The target was Peptidase S24-like, from Eubacteriales.

Target sequence: MDKAKIREIQEKGHYYSVPKGISMKPMLQSRENVVDIVPFDGLLKKYDVALYYRETTNQYVLHRILEVKQDCYYFYGDNCWQREIVPHEAVVGVASQFFHKGAWIPVTDKKYLCYVHLWCDFLPLRRLLFRIRDKIKRIIYKHRMRNTD

Starting minibinder sequence: GSDDDEEERKRKFAGYDDGVKLYGGMSLEEVLAAAKKDRAALSENQKVMLKVDDFFFSFFQIYFFKNF

All structures and outcomes described here were predicted by computation, and none was measured in an experiment.

The first candidate carried the binder mutation Tyr16Phe and came out ahead of the starting design in the prediction. Tyrosine at this loop position had made no consistent contact with the target, whereas phenylalanine lay against target Gly21 and Ile22. Elsewhere, binder Leu50 lost contact with target Ser30. Removing the hydroxyl probably let the ring settle against the target loop without the cost of burying a polar group. This candidate became the working design.

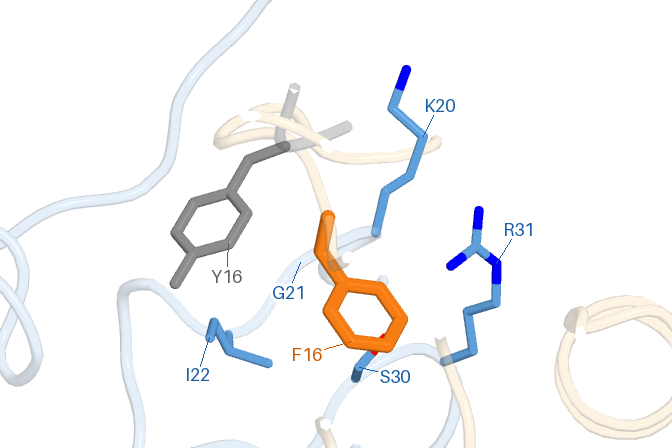
Tyr16Phe near target Gly21 and Ile22, with the old binder overlaid on the new pose, the old side chain gray, the new one orange and target residues blue. Each close-up shows one of several predicted models, with close polar atoms joined by dashes; the discussion ignores those that don't recur across predictions.

Lys21Glu, in the binder's strand, finished level with the working design and was not kept. Both residues formed a backbone hydrogen bond with target Val18 and rested against target Lys20. Pairing between backbones does not require a particular side-chain charge, which may explain why the reversal was tolerated.

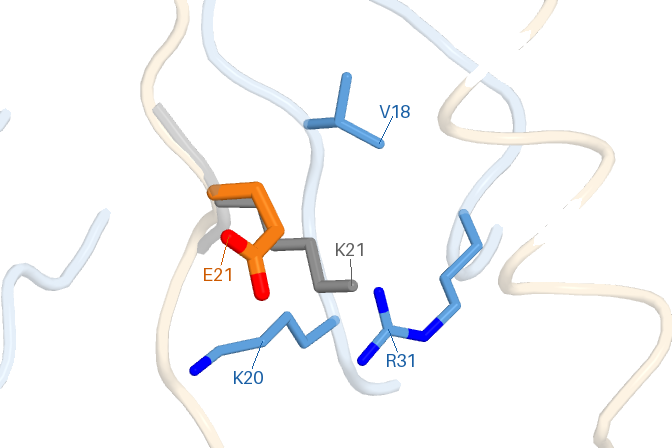
Lys21Glu with target Val18, Lys20 and Arg31.

The next candidate combined Phe16Trp in the loop with Arg39Lys in the second helix, and the prediction was essentially unchanged. Tryptophan kept the contact with target Ile22 but not that with Gly21. Lysine lay against target Arg31, as arginine had, and added a salt bridge to target Glu32, while binder Met49 lost some of its packing. Gains and losses may have offset each other, and neither mutation was retained.

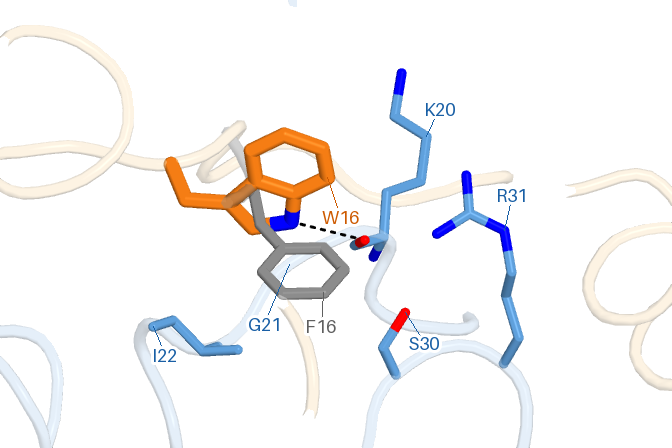
Phe16Trp beside target Lys20, Gly21 and Ile22.

Pairing Leu32Val in the second helix with Met49Ile in the third also produced a tie. Position 32 kept target Phe99 but no longer reached Val34. Methionine had spanned target Lys137, Ile140 and Tyr141, whereas isoleucine touched only Tyr141. Shorter hydrophobic side chains seemed adequate here, but offered no advantage and were set aside.

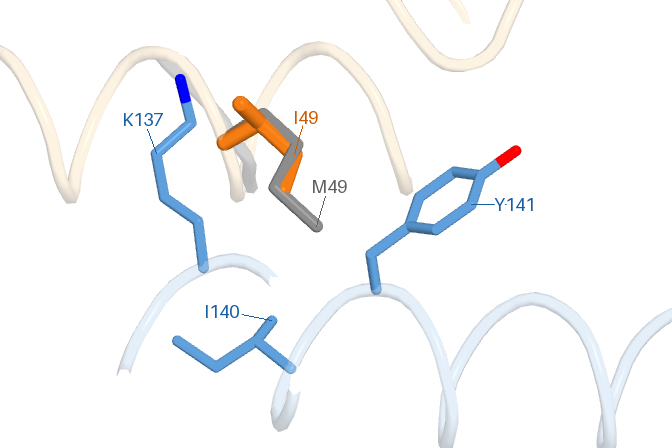
Met49Ile with target Lys137, Ile140 and Tyr141.

Asn67Ser, in the binder's C-terminal loop, came out neither ahead nor behind. Asparagine had only grazed target Lys111, and serine formed a hydrogen bond to it. Such a bond near a chain end probably competes with water and yields little net benefit. The working design kept Asn67.

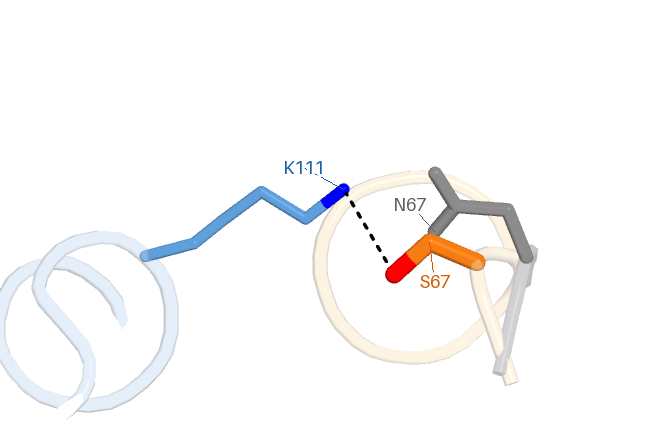
Asn67Ser next to target Lys111.

With Leu42Ala, in the loop between the second and third helices, the candidate fell behind in the prediction. Leucine had rested against target Arg31, but alanine made no lasting target contact, and binder Phe16 also lost touch with target Gly21. The hydrocarbon portion of an arginine offers a packing surface that a methyl group was probably too short to reach. Leucine may also have helped hold the loop in shape, and it was retained.

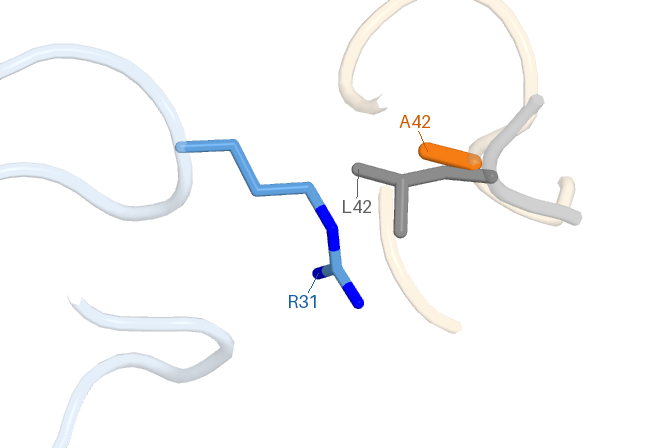
Leu42Ala with target Arg31.

Lys10Tyr in the first helix and Phe60Leu in the third were introduced together, and the pair came out ahead. Lysine had lacked a stable partner, whereas tyrosine lay against target Lys137, Arg138 and Tyr141. Nearby, binder Glu6 gained a hydrogen bond to target Tyr141, and binder Glu7 a salt bridge to target Arg138. At position 60, leucine kept target Pro26 and Trp119 but gave up Tyr115 and Leu118. One plausible reading is that the broad tyrosine ring helped seat the first helix on the target, although neither mutation was tested alone and the gain could not be assigned to either. Both entered the working design.

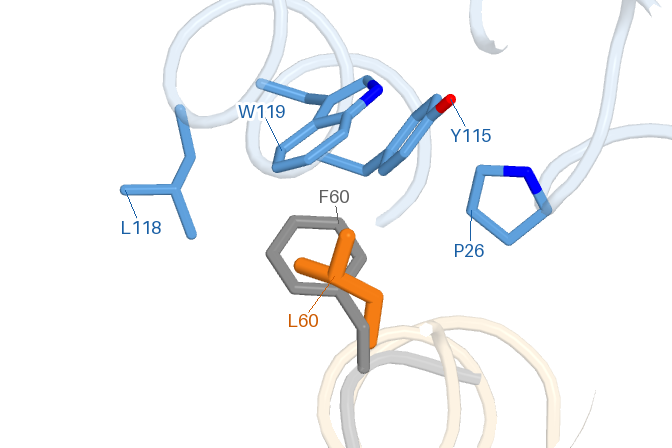
Phe60Leu among target Pro26, Tyr115, Leu118 and Trp119.

Val31Ile, in the second helix, made no appreciable difference to the prediction. Either side chain sat against target Tyr16 and Val34, so the extra carbon found no new partner on this hydrophobic patch. Valine stayed.

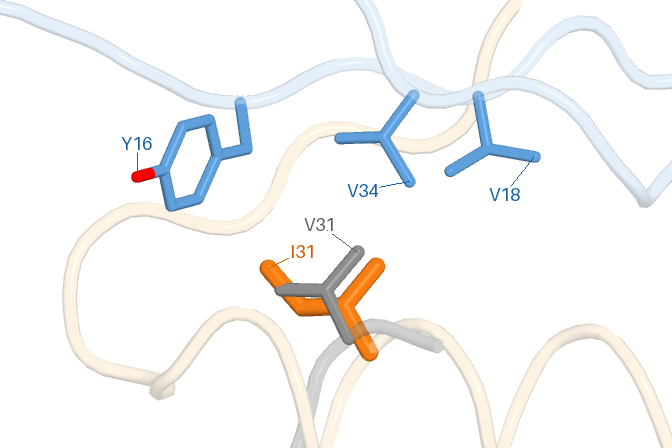
Val31Ile with target Tyr16, Val18 and Val34.

The candidate bearing Arg9Lys in the first helix drew level with the working design. Arginine and lysine each only brushed target Tyr141, and the positive charge was preserved, leaving little to distinguish them at the interface. The mutation was dropped.

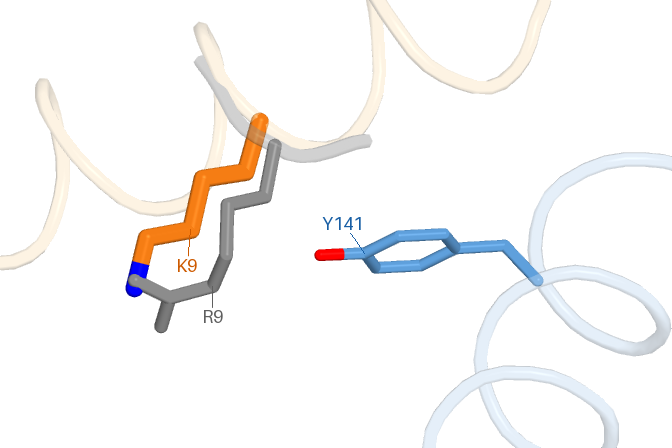
Arg9Lys near target Tyr141.

In the third helix, Gln61Met left the prediction about where it had been. Glutamine had lain against target Pro26 and donated a hydrogen bond to its backbone. Methionine preserved only the packing, which suggested that the bond was dispensable or that a more hydrophobic contact made up for it. Gln61 remained.

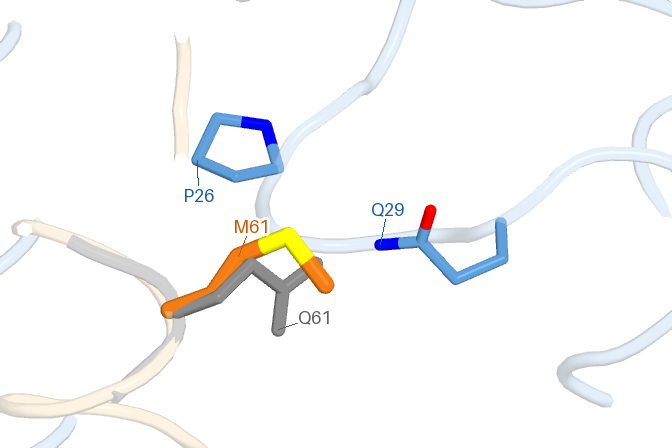
Gln61Met with target Pro26 and Gln29.

Gln61Glu, at the same site, likewise tied with the working design and was not adopted. Glutamate could not donate the hydrogen bond to target Pro26, but it stayed against that ring and accepted a hydrogen bond from target Gln29. Amide, hydrophobic and acidic side chains thus fared alike, perhaps because all were long enough to cover the proline.

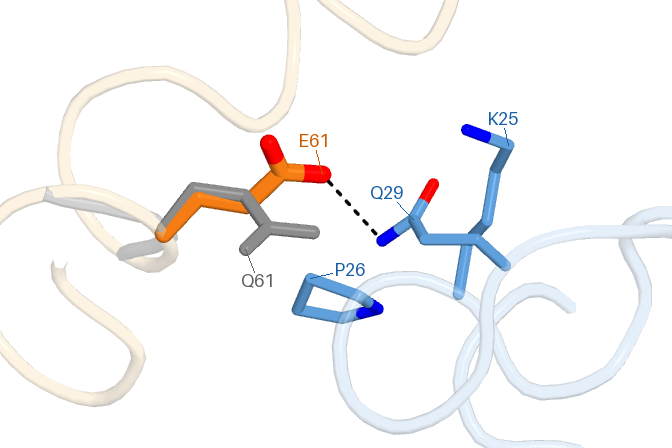
Gln61Glu beside target Lys25, Pro26 and Gln29.

A candidate joining Lys21Val in the strand to Tyr63Arg in the third helix came out far behind. Valine preserved the backbone hydrogen bond to target Val18 and the contact with target Lys20. Tyrosine at position 63 had only skimmed target Lys111, and arginine found no steady partner. These local changes did not explain so large a setback. Farther away, binder Ala14 lost its backbone hydrogen bond to target Lys137, and binder Asp53 and Phe57 lost packing against target Lys25 and Phe130, respectively, although other contacts appeared. Arginine may have been unfavorable near the target lysine or may have unsettled its own helix, but a contribution from valine could not be excluded. Both mutations were discarded.

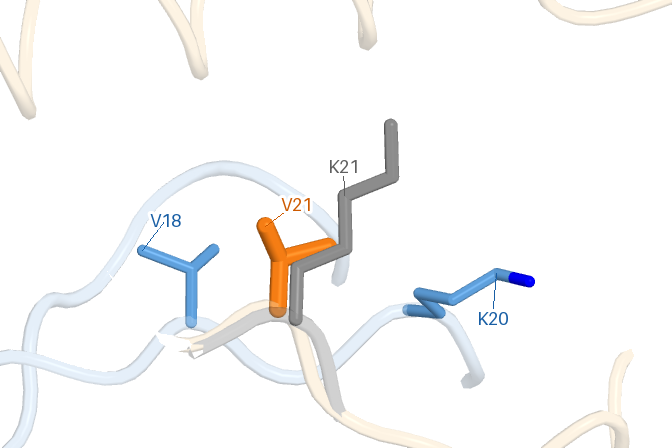
Lys21Val with target Val18 and Lys20.

Phe13Asp, in the first helix, moved the candidate ahead in the prediction. Phenylalanine had touched target Tyr141, Arg144 and Met145. Aspartate kept only Tyr141 but formed a hydrogen bond with it, while binder Glu6 lost its own bond to that residue. Binder Asn45 also came against target Tyr141, and binder Asp17 recovered a salt bridge to target Lys20. A small carboxylate may have suited the tyrosine hydroxyl and the many basic residues of this target helix better than a bulky ring did, even with less packing. The mutation was carried forward.

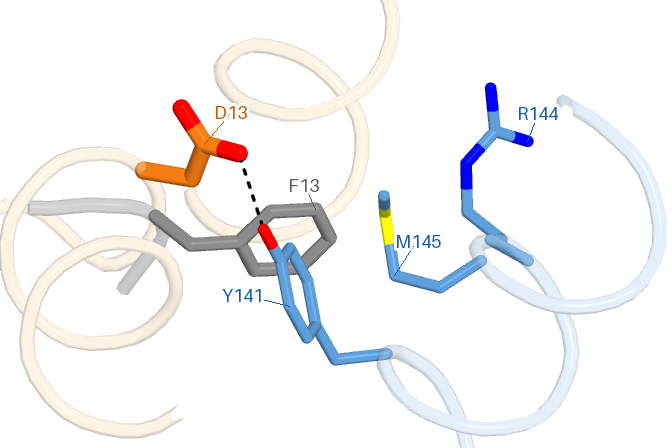
Phe13Asp with target Tyr141, Arg144 and Met145.

Lys21Glu was then tried on the updated working design and came out even with it. The backbone bond to target Val18 and the packing against target Lys20 persisted, and glutamate now formed a salt bridge with that lysine. However, binder Asp17 lost its bridge to the same residue, so one acidic partner appeared simply to replace another. Lys21 was kept.

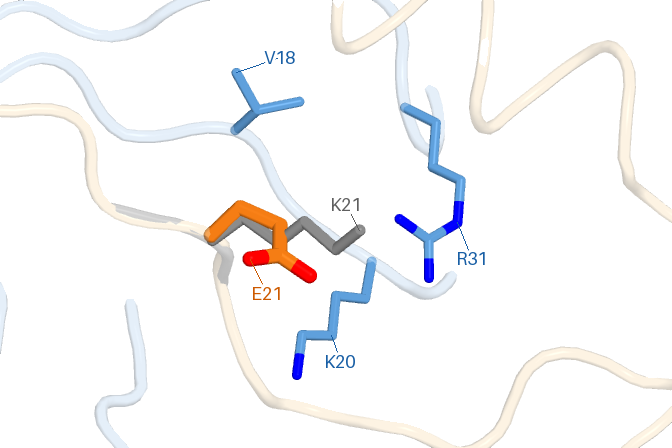
Lys21Glu near target Val18, Lys20 and Arg31.

The prediction hardly moved with Gln46Glu, in the third helix. Neither glutamine nor glutamate held a consistent target contact, so the added charge had no direct partner across the interface. Binder Tyr10 and Ala14 lost contacts with target Lys137 without evident cost. The mutation was not taken up.

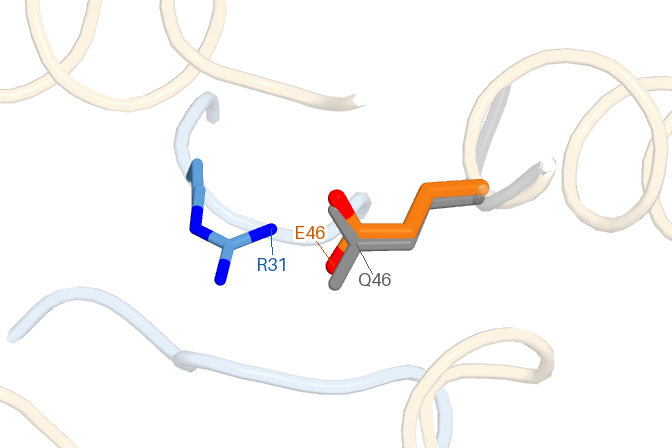
Gln46Glu shown with target Arg31.

Tyr63Phe, also in the third helix, ended on a par with the working design. Both rings made only glancing contact with target Lys111, suggesting that the hydroxyl mattered little at this edge of the interface. Tyrosine was left in place.

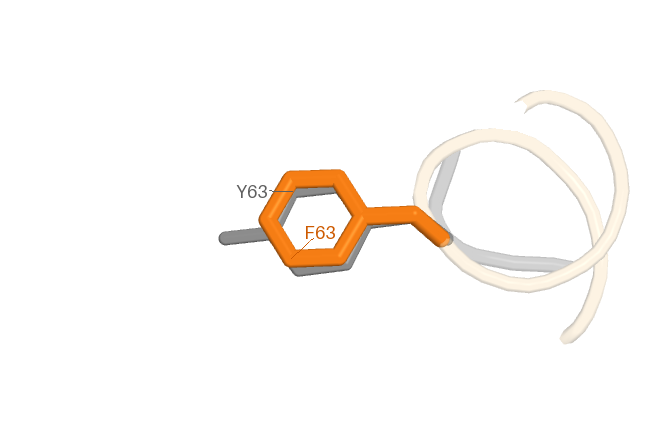
Tyr63Phe, with no target residue close enough to be drawn.

The best design overall therefore carried Lys10Tyr, Phe13Asp, Tyr16Phe and Phe60Leu. It came out far ahead of the starting design, and its interface was predicted with confidence.

Final minibinder sequence: GSDDDEEERYRKDAGFDDGVKLYGGMSLEEVLAAAKKDRAALSENQKVMLKVDDFFFSFLQIYFFKNF

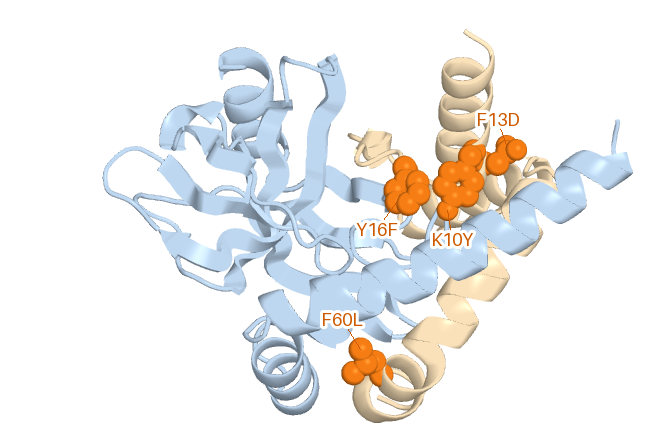
The whole final complex, with the target pale blue, the binder pale orange and the side chains that differ from the start as orange spheres.

Taken together, the predictions favored a binder that paired a short strand with the target and placed helices on the surrounding surfaces. Binder residues 19 to 23 supplied backbone hydrogen bonds, with hydrophobic Val20 and Leu22 against target Tyr60. Binder Leu28, Val31 and Leu32 covered the patch around target Val34. In the third helix, binder Phe56, Phe57, Leu60, Phe64 and Phe65 occupied a nonpolar surface that included target Pro26, Tyr115, Trp119 and Phe130. Acidic side chains met the target's basic ones: binder Asp17 paired with target Lys20, binder Asp18 with target Arg54, binder Asp53 with target Arg133 and Lys137, and binder Asp54 with target Lys25. Most of these positions were never mutated, so their importance was inferred from the modelled contacts alone.

Among the binder positions that were varied, the predictions favored phenylalanine over tyrosine at 16, against target Ile22; a small hydrogen-bond acceptor at 13, facing target Tyr141; and tyrosine at 10 in combination with leucine at 60. They disfavored trimming binder Leu42 to alanine beside target Arg31, and strongly disfavored valine at 21 together with arginine at 63. Conservative exchanges at 9, 31 and 63, an extra hydrogen bond near the chain end, and a salt bridge that merely displaced another brought no predicted gain.